Designing a minibinder against 4a-hydroxytetrahydrobiopterin dehydratase

The target is 4a-hydroxytetrahydrobiopterin dehydratase from Glutamicibacter protophormiae.

Target sequence: MANVAAPCNDGHEKGAPPLVVSSGIVFRRGTMTETGPLPRVQVWQLMDELQDWELGERLLSASYRFDTTATALEFIAVIGLAAEQLNHHPTVDWRYESVHVGISLRSVHGIAARDFELAARISEEAAKLEGLAVEGDPR

Starting binder sequence: ESTEEKYVEVGGRRFPFEIPPSSELTAGEKVEQFKELARQFLKRYEKGEISFDDLQQILQFLWRLFFSQ

Backbone model:
């Protein structure tokens, strides 16, 4: 029974970003630090689930190639939707059928739950559009 | 009057466009407006009226206009 007050009681601070509720141990307090970096061991485990993405010092990034420029345009539009829904806005660098996405990190290798959530959503949308993950900057 | 006139400037050229007043676009409406404008500029690129570099800068500006902040 999670009894929460207005800010985080319903699992939503503004109704946009979902809370990371993995167990009864991390209820409101862990969720309130969702913008803070995750433990390093957990980051490495999460990066194994985010194989499209590269973890730089202060940047979590991925590059995708699509069949056509039109499909790449659809992809950046759905990234826009995800950014609005999650209230977390990546950088997008588009060129022809290739798209590079970057999520700025607040500290060196400091991936927060919200960064992982955005990256996972972007990977999901890329897969729906049959995007091919490529290494590095698509330039 | 019920739309806002906007411009994107690329390489010293200005490309006008109009969007609904900014105050009440939902996320879905933002997506649809962005896609409509993007298609218009893509067609201009396909016709040779703008370069790819122009198109890229225009689309990156439009994306930031609708989805950044």
């Amino acid at each position: 029974m999670a009894n929460v007050a207005a800010p985080c009681n319903d699992g939503h601070e503004k109704g946009a970003p979902p809370l990371v509720v993995s167990s009864g141990i991390v209820f409101r307090r862990g969720t309130m630090t969702e913008t803070g970096p995750l433990p390093r061991v957990q980051v490495w485990q999460l990066m194994d689930e985010l194989q499209d993405w590269e973890l730089g010092e202060r940047l979590l990034s991925a590059s995708y190639r699509f069949d056509t420029t039109a499909t790449a345009l659809e992809f950046i539009a759905v990234i826009g939707l995800a950014a609005e829904q999650l209230n977390h806005h990546p950088t997008v660098d588009w060129r022809y059928e290739s798209v590079h996405v970057g999520i700025s990190l607040r500290s060196v290798h400091g991936i927060a739950a919200r960064d992982f959530e955005l990256a996972a959503r972007i990977s999901e949308e890329a897969a729906k559009l049959e995007g091919l993950a490529v290494e590095g900057d698509p330039r | 009057e019920s739309t806002e006139e906007k411009y994107v400037e690329v390489g010293g050229r200005r490309f006008p466009f109009e969007i609904p007043p900014s105050s009440e676009l939902t996320a879905g409406e933002k997506v649809e407006q962005f896609k409509e404008l993007a298609r218009q500029f893509l067609k201009r690129y396909e016709k040779g009226e703008i370069s790819f570099d122009d198109l890229q800068q225009i689309l990156q500006f439009l994306w930031r206009l609708f989805f950044s902040q």

All structures and effects on binding described here are computed predictions, not measurements.

The first candidate carries the binder mutations F52R and Q69T, and predicted affinity is essentially unchanged. F52, in the binder's second helix, lies against target W94, R95 and Y96. Arginine keeps Y96, hydrogen-bonds to target T69 and forms a salt bridge with target E97, so polar contacts may make up for lost aromatic packing. Binder Q69 only grazes target H89 and has little to lose. The starting design remains the running best.

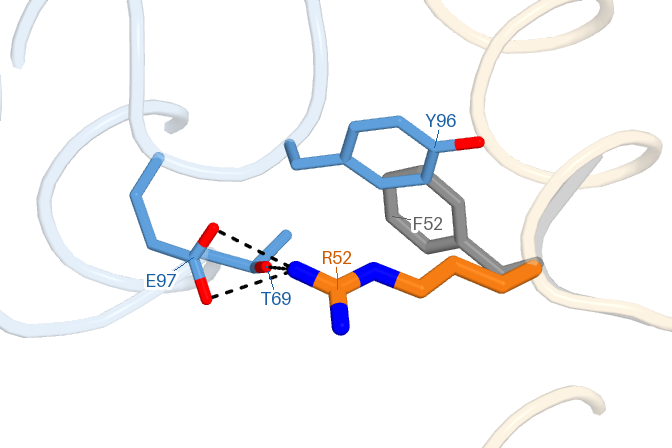
F52R, with the old binder laid onto the new pose, the old side chain in gray, the new one in orange and target T69, Y96 and E97 in blue. Throughout, dashed lines are the polar contacts of just the one model drawn; a bond that most other predictions lack is treated as absent in the text.

With F34D and Q56F, predicted affinity falls sharply. F34, in the first helix, covers target I76 and A77, while binder Q56 hydrogen-bonds to target D93 and rests against W94 and R95. The candidate cannot be placed reliably, so its contacts are unknown. Burying an aspartate against a nonpolar patch is probably costly, but either mutation could be responsible.

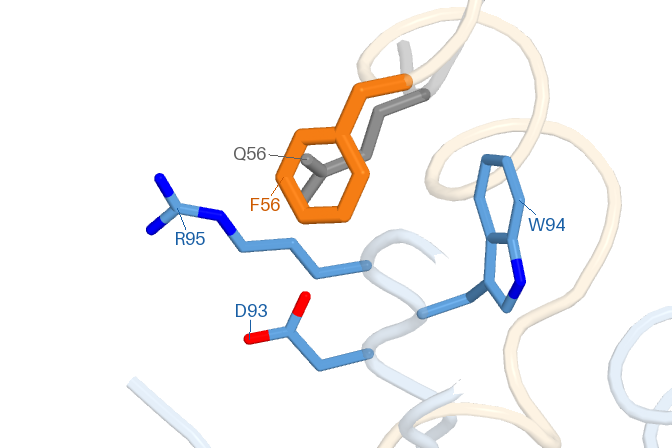
Q56F laid onto the earlier design's pose, near target D93, W94 and R95.

K35T and L42T, both in the first helix, leave predicted affinity about level. Threonine at 35 gives up a salt bridge with target E74 and only brushes A77. At 42, packing against target T69 gives way to a faint touch on L73. Neither original contact appears essential here.

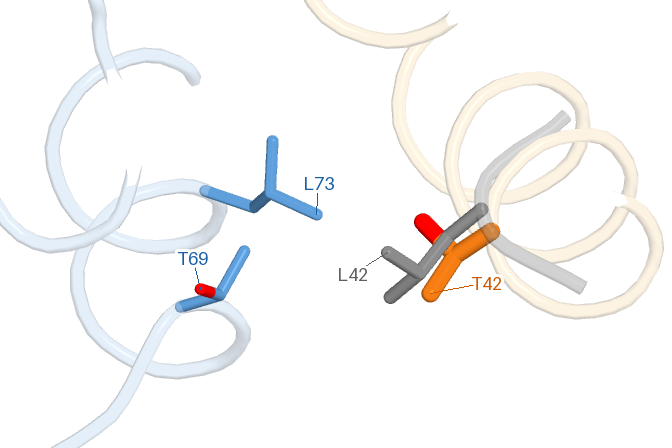
L42T beside target T69 and L73.

A candidate combining G28E, Q60R and S68P is predicted to bind about as tightly as the running best. Arginine at 60, in the second helix, loses the hydrogen bond to target D93, while the new glutamate and proline only skim target L81 and E84, respectively. That hydrogen bond seems dispensable.

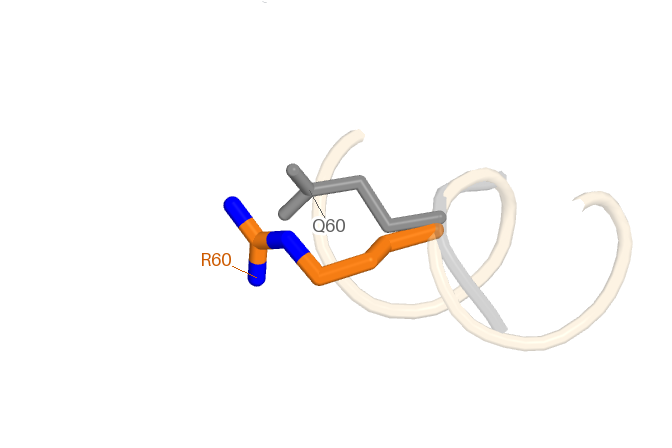
Q60R, with the old binder laid onto the new pose and no target residue close enough to draw.

K30R, K35H and Q56I together make predicted affinity fall steeply. In the running best, the lysines pair with target E84 and E74, and the glutamine bonds to target D93. No dependable arrangement emerges for the candidate. Both large losses so far replace binder Q56 with a nonpolar residue, which is suggestive, though neither isolates it.

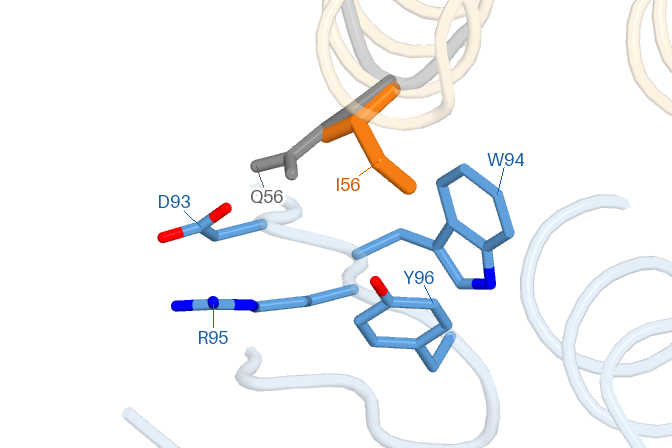
Q56I laid onto the earlier design's pose, near target D93, W94, R95 and Y96.

The candidate with A27V and F67T is predicted to bind more weakly. Binder A27 sits against target E84. F67, in the loop after the binder's second helix, covers target G80 and makes a backbone hydrogen bond to H89. The new placement is uncertain, but a glycine leaves an open patch on a helix that a flat ring may cover better than threonine can.

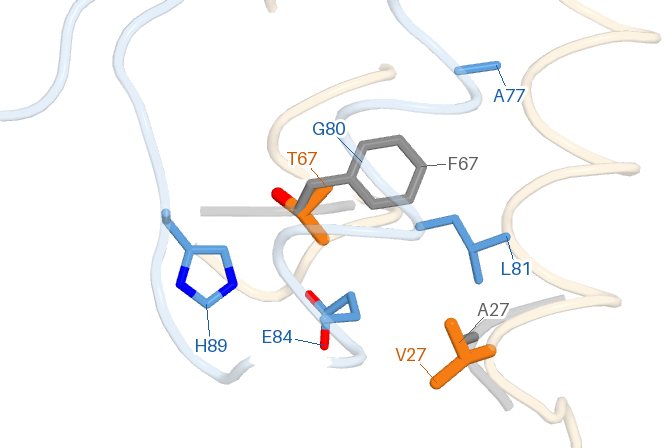
F67T and A27V with target A77, G80, L81, E84 and H89.

Pairing F52V with Q60R makes little difference to predicted affinity. Valine retains only target Y96 of the three residues that phenylalanine contacts, and arginine turns the hydrogen bond with target D93 into a salt bridge. The two effects might cancel, or both might be small.

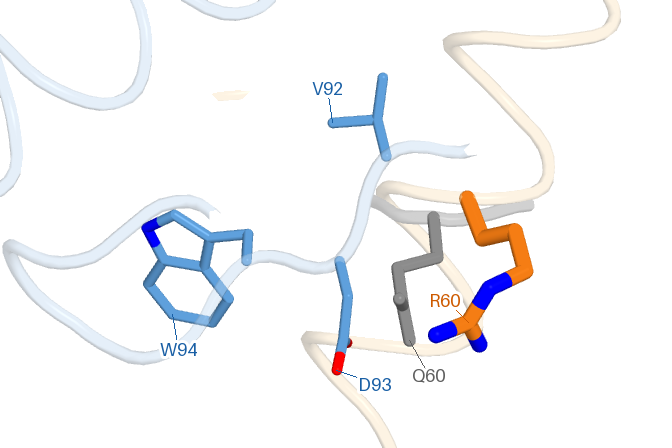
Q60R near target V92, D93 and W94.

When F67Y is made alone, predicted affinity falls. Adding just a hydroxyl to the ring over target G80 leaves the binder without a well-defined position. The site may lack room for that hydroxyl, or a hydrogen-bonding partner to compensate for burying it. The running best is still the starting design.

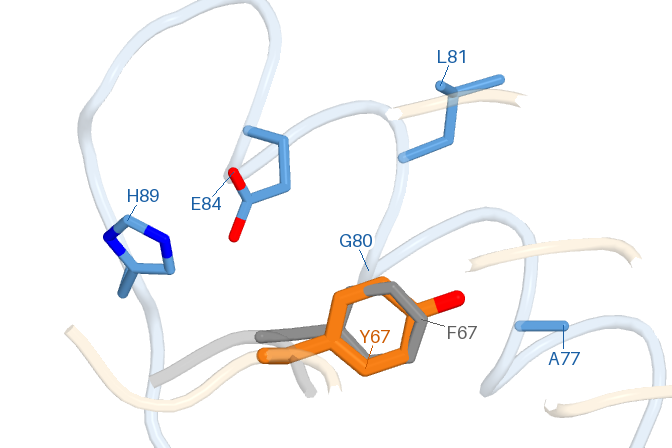
F67Y with target A77, G80, L81, E84 and H89.

With L59V, in the second helix, predicted affinity rises greatly. Leucine and valine both contact target L73 and W94, so these contacts alone do not explain the gain. Elsewhere, binder F34 picks up target L73, while binder Q60 loses its bond to target D93 and binder W63 leaves target P90. The shorter, still nonpolar side chain may let the surfaces fit together better. This candidate becomes the running best.

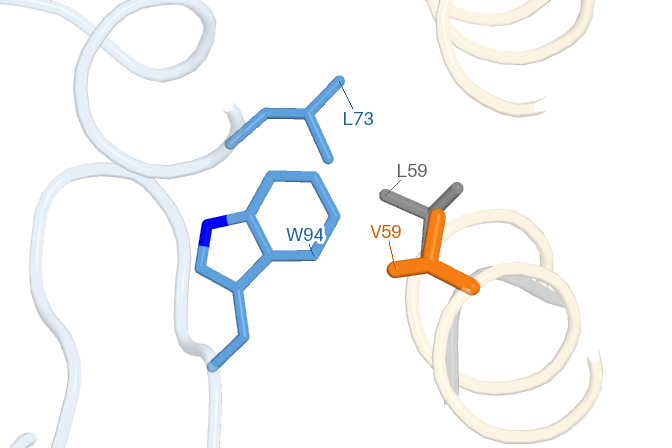
L59V, with the old binder laid onto the new pose, beside target L73 and W94.

Adding R39Y and W63F gives a candidate that is predicted to bind more tightly. R39, in the first helix, hardly reaches target L73 and E74, whereas tyrosine lies against the leucine and hydrogen-bonds to the glutamate. In the second helix, phenylalanine covers the same nonpolar patch as tryptophan, made of target I76, I79, G80 and V92. The binder shifts, and its Q60 bonds to the backbone of target W94. The new contacts could account for the gain, though the two mutations are not tested apart. Both join V59 in the running best.

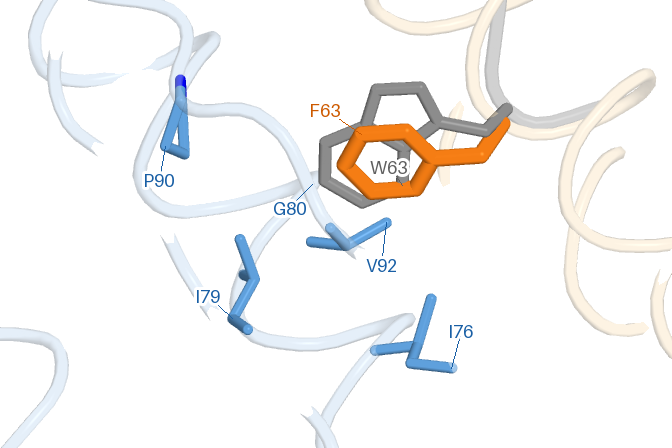
W63F among target I76, I79, G80, P90 and V92.

With L42Q, Y45T and F67Q, predicted affinity falls a long way. In the running best, binder L42 contacts target A70 and L73, binder Y45 grazes target T69 and Y96, and binder F67 covers target G80 and E84. The candidate has no trustworthy placement. Putting polar side chains at two nonpolar contacts is a plausible cause, and it agrees with the earlier losses on replacing F67.

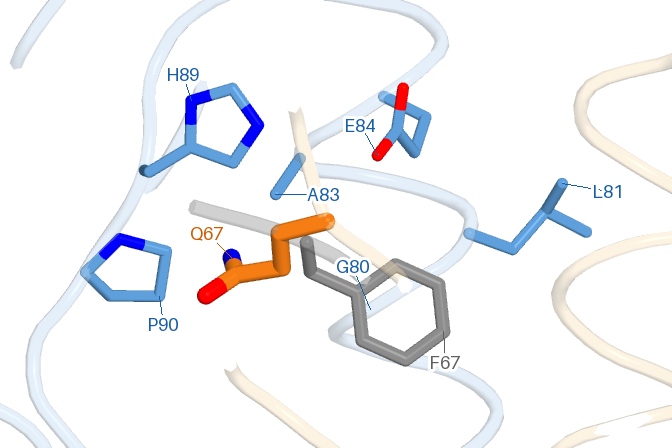
F67Q with target G80, L81, A83, E84, H89 and P90.

The candidate carrying Y39T and F52A is predicted to bind much more weakly. Threonine loses the hydrogen bond to target E74 and scarcely reaches L73, while alanine keeps target Y96 but gives up W94 and R95. The binder also moves. Earlier candidates tolerate other residues at 52, so the cost may come from shrinking two contacting side chains at once.

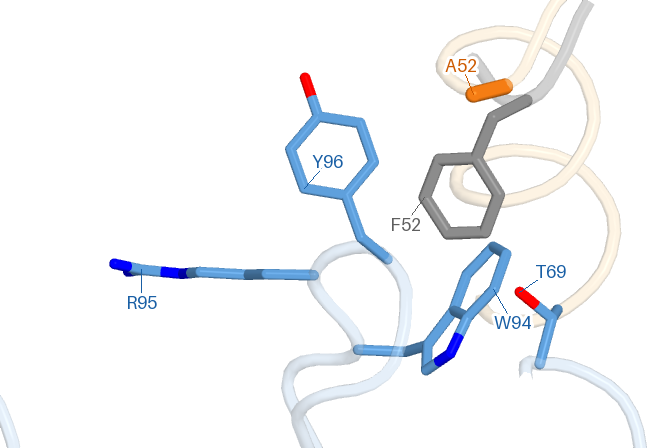
F52A near target T69, W94, R95 and Y96.

F52Y, L55E and V59T all lie in the second helix, and with them predicted affinity falls sharply. Tyrosine at 52 loses target W94, glutamate puts a charge against that tryptophan in place of leucine, and threonine loses target L73. As the binder shifts, its Y45 gains contacts with target Y96, but its Y39 no longer bonds to target E74. The surface around target L73 and W94 probably prefers nonpolar partners, although no single mutation can be blamed.

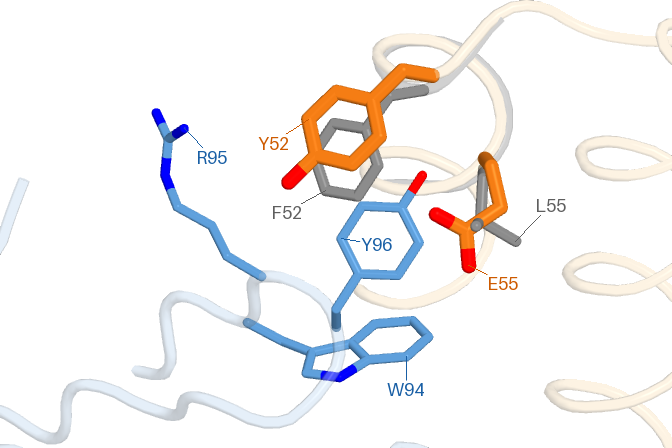
F52Y and L55E, with the old binder laid onto the new pose, near target W94, R95 and Y96.

K43E on its own leaves predicted affinity about where it is. Neither lysine nor glutamate at this first-helix position makes a lasting contact with the target. That probably explains why reversing the charge matters so little, even though the modelled position of the binder changes.

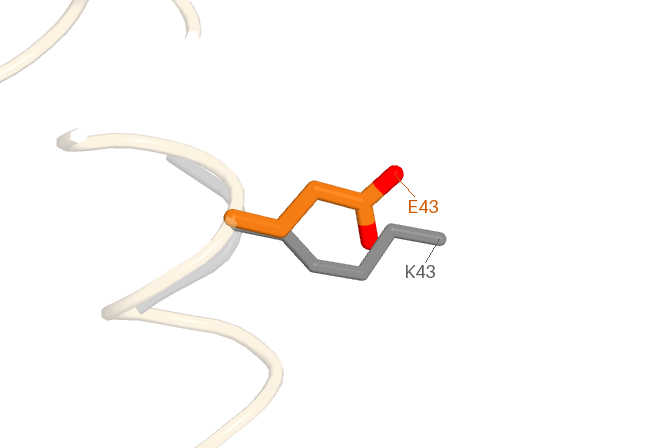
K43E, with the old binder laid onto the new pose and no target residue near enough to show.

For G11N, Y39L and Q60R together, predicted affinity falls. Binder position 11, in a loop, has no consistent target contact either way. Leucine at 39 cannot hydrogen-bond to target E74 and only brushes L73, and arginine at 60 loses the bond to the backbone of target W94. The binder shifts, and its F67 leaves target E84. These losses seem to outweigh new packing by binder K35 and L42. The running best still carries just L59V, R39Y and W63F.

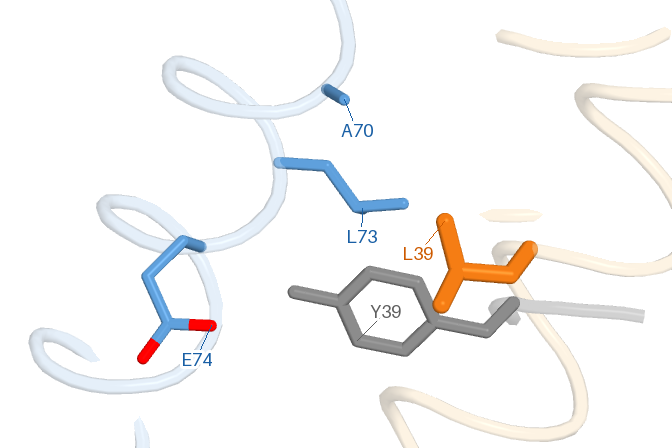
Y39L beside target A70, L73 and E74.

For V31A, Y39L and S68P together, predicted affinity rises. This time leucine at 39 settles against target A70 and L73, a nonpolar surface that suits it. Alanine at 31, in the first helix, gives up most of valine's contact with target L81, and the backbone of binder P68, in the terminal loop, hydrogen-bonds to target H89. With the binder repositioned, its K35 still touches target E74 but loses the salt bridge. Y39L has now appeared in both a loss and a gain, so its value probably depends on the accompanying mutations and on how the binder sits. All three mutations enter the running best.

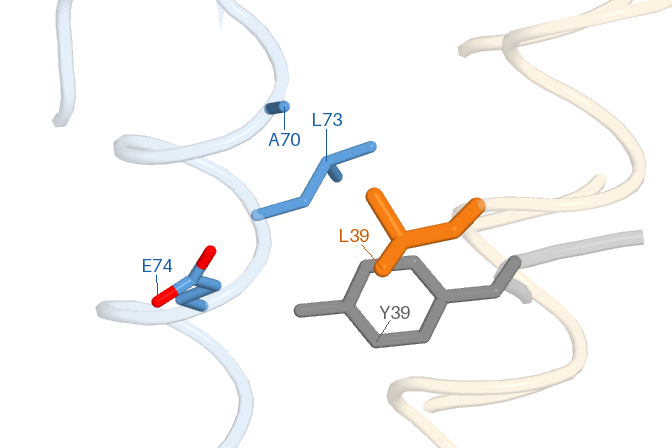
Y39L with target A70, L73 and E74.

Predicted affinity holds steady with L55F. Phenylalanine rests on target W94 as leucine does, while binder L39 loses its contact with target L73. This second-helix position seems to accept either nonpolar side chain, with no net benefit from the larger one, and the mutation is not kept.

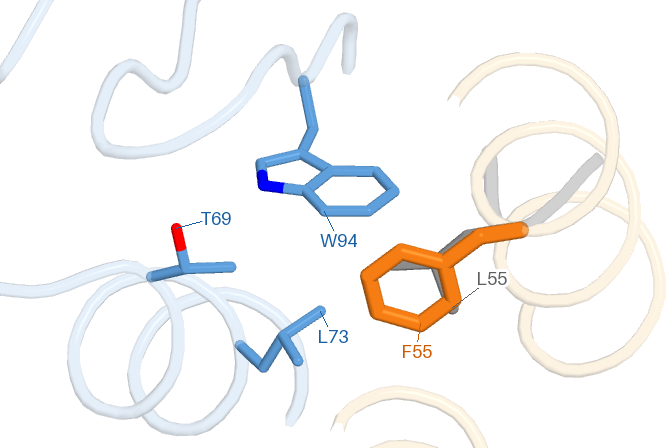
L55F near target T69, L73 and W94.

L55F combined with Q60R again leaves predicted affinity roughly unchanged. The ring stays on target W94, binder L39 again loses target L73, and the arginine makes only a glancing contact with target D93. Binder Q60 has no stable partner in the running best, so there is presumably little to lose by replacing it.

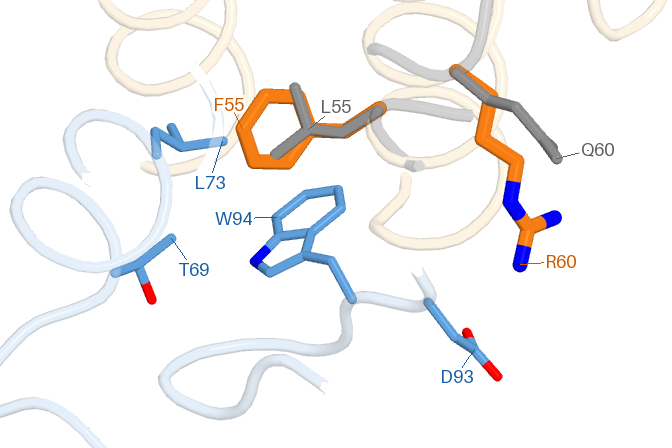
L55F and Q60R with target T69, L73, D93 and W94.

A candidate with K35M, A38I and Q56W is predicted to bind far more weakly. Methionine adds target L73 and A77 to the contact with E74, isoleucine stays on target L73, and tryptophan keeps both the packing on target W94 and the hydrogen bond to its backbone. These contacts do not explain the loss. Binder L39, however, loses target A70 and L73, which suggests that the added bulk may hold part of the first helix away from the target.

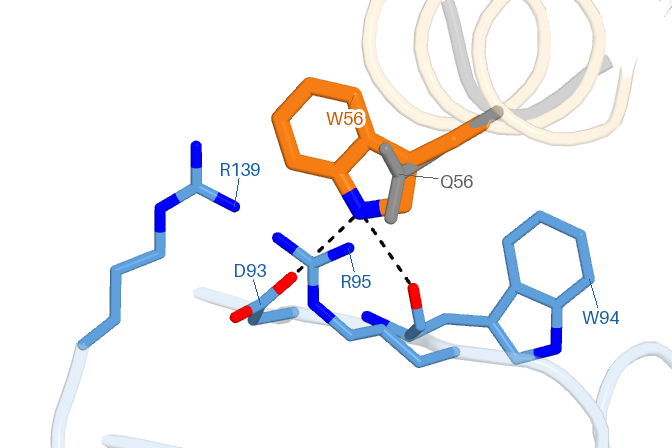
Q56W near target D93, W94, R95 and R139.

The best design overall carries V31A, R39L, L59V, W63F and S68P relative to the start. It is predicted to bind far more tightly than the starting design, and its interface is modelled with confidence.

Final binder sequence: ESTEEKYVEVGGRRFPFEIPPSSELTAGEKAEQFKELALQFLKRYEKGEISFDDLQQIVQFLFRLFFPQ

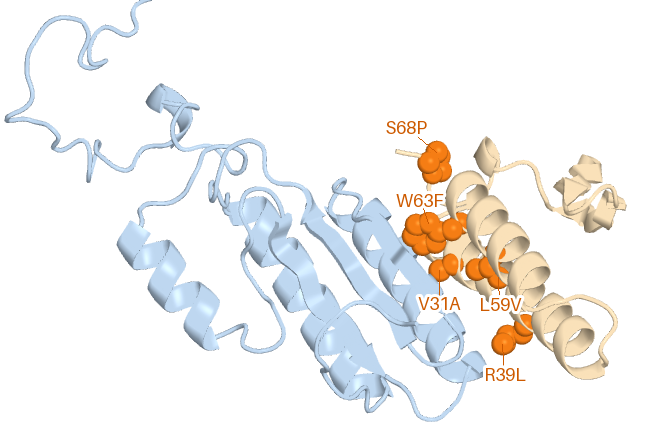
The whole final complex, with the target in pale blue, the binder in pale orange and the side chains that differ from the start as orange spheres.

The predictions favor a binder that lays a closely fitting nonpolar face across the target helix from T69 to E84 and the neighboring strand around W94. The clearest preference is valine over leucine at binder position 59, against target L73 and W94. Phenylalanine is favored at binder position 67, over target G80, where even tyrosine lowers predicted affinity. The rest of the nonpolar face is supported mainly by contacts and combined mutations. Binder F34 and F63 both cover target I76, binder A38, L39 and L42 gather around target L73, and binder F52 and L55 lie on target W94, with phenylalanine also accepted at 55.

Among the polar contacts, the best design keeps binder Q56 bonded to the backbone of target W94, binder K30 paired with target E84, and the backbone of binder P68 bonded to target H89. Every candidate that replaces Q56 loses much predicted affinity, though always alongside other mutations, whereas binder positions 43 and 60 look more tolerant. The predictions argue against putting charged or polar residues at binder positions 34, 55, 59 and 67, against shrinking 39 and 52 together, and against adding bulk at 38 and 56 together. A good fit appears to count for more here than a larger side chain.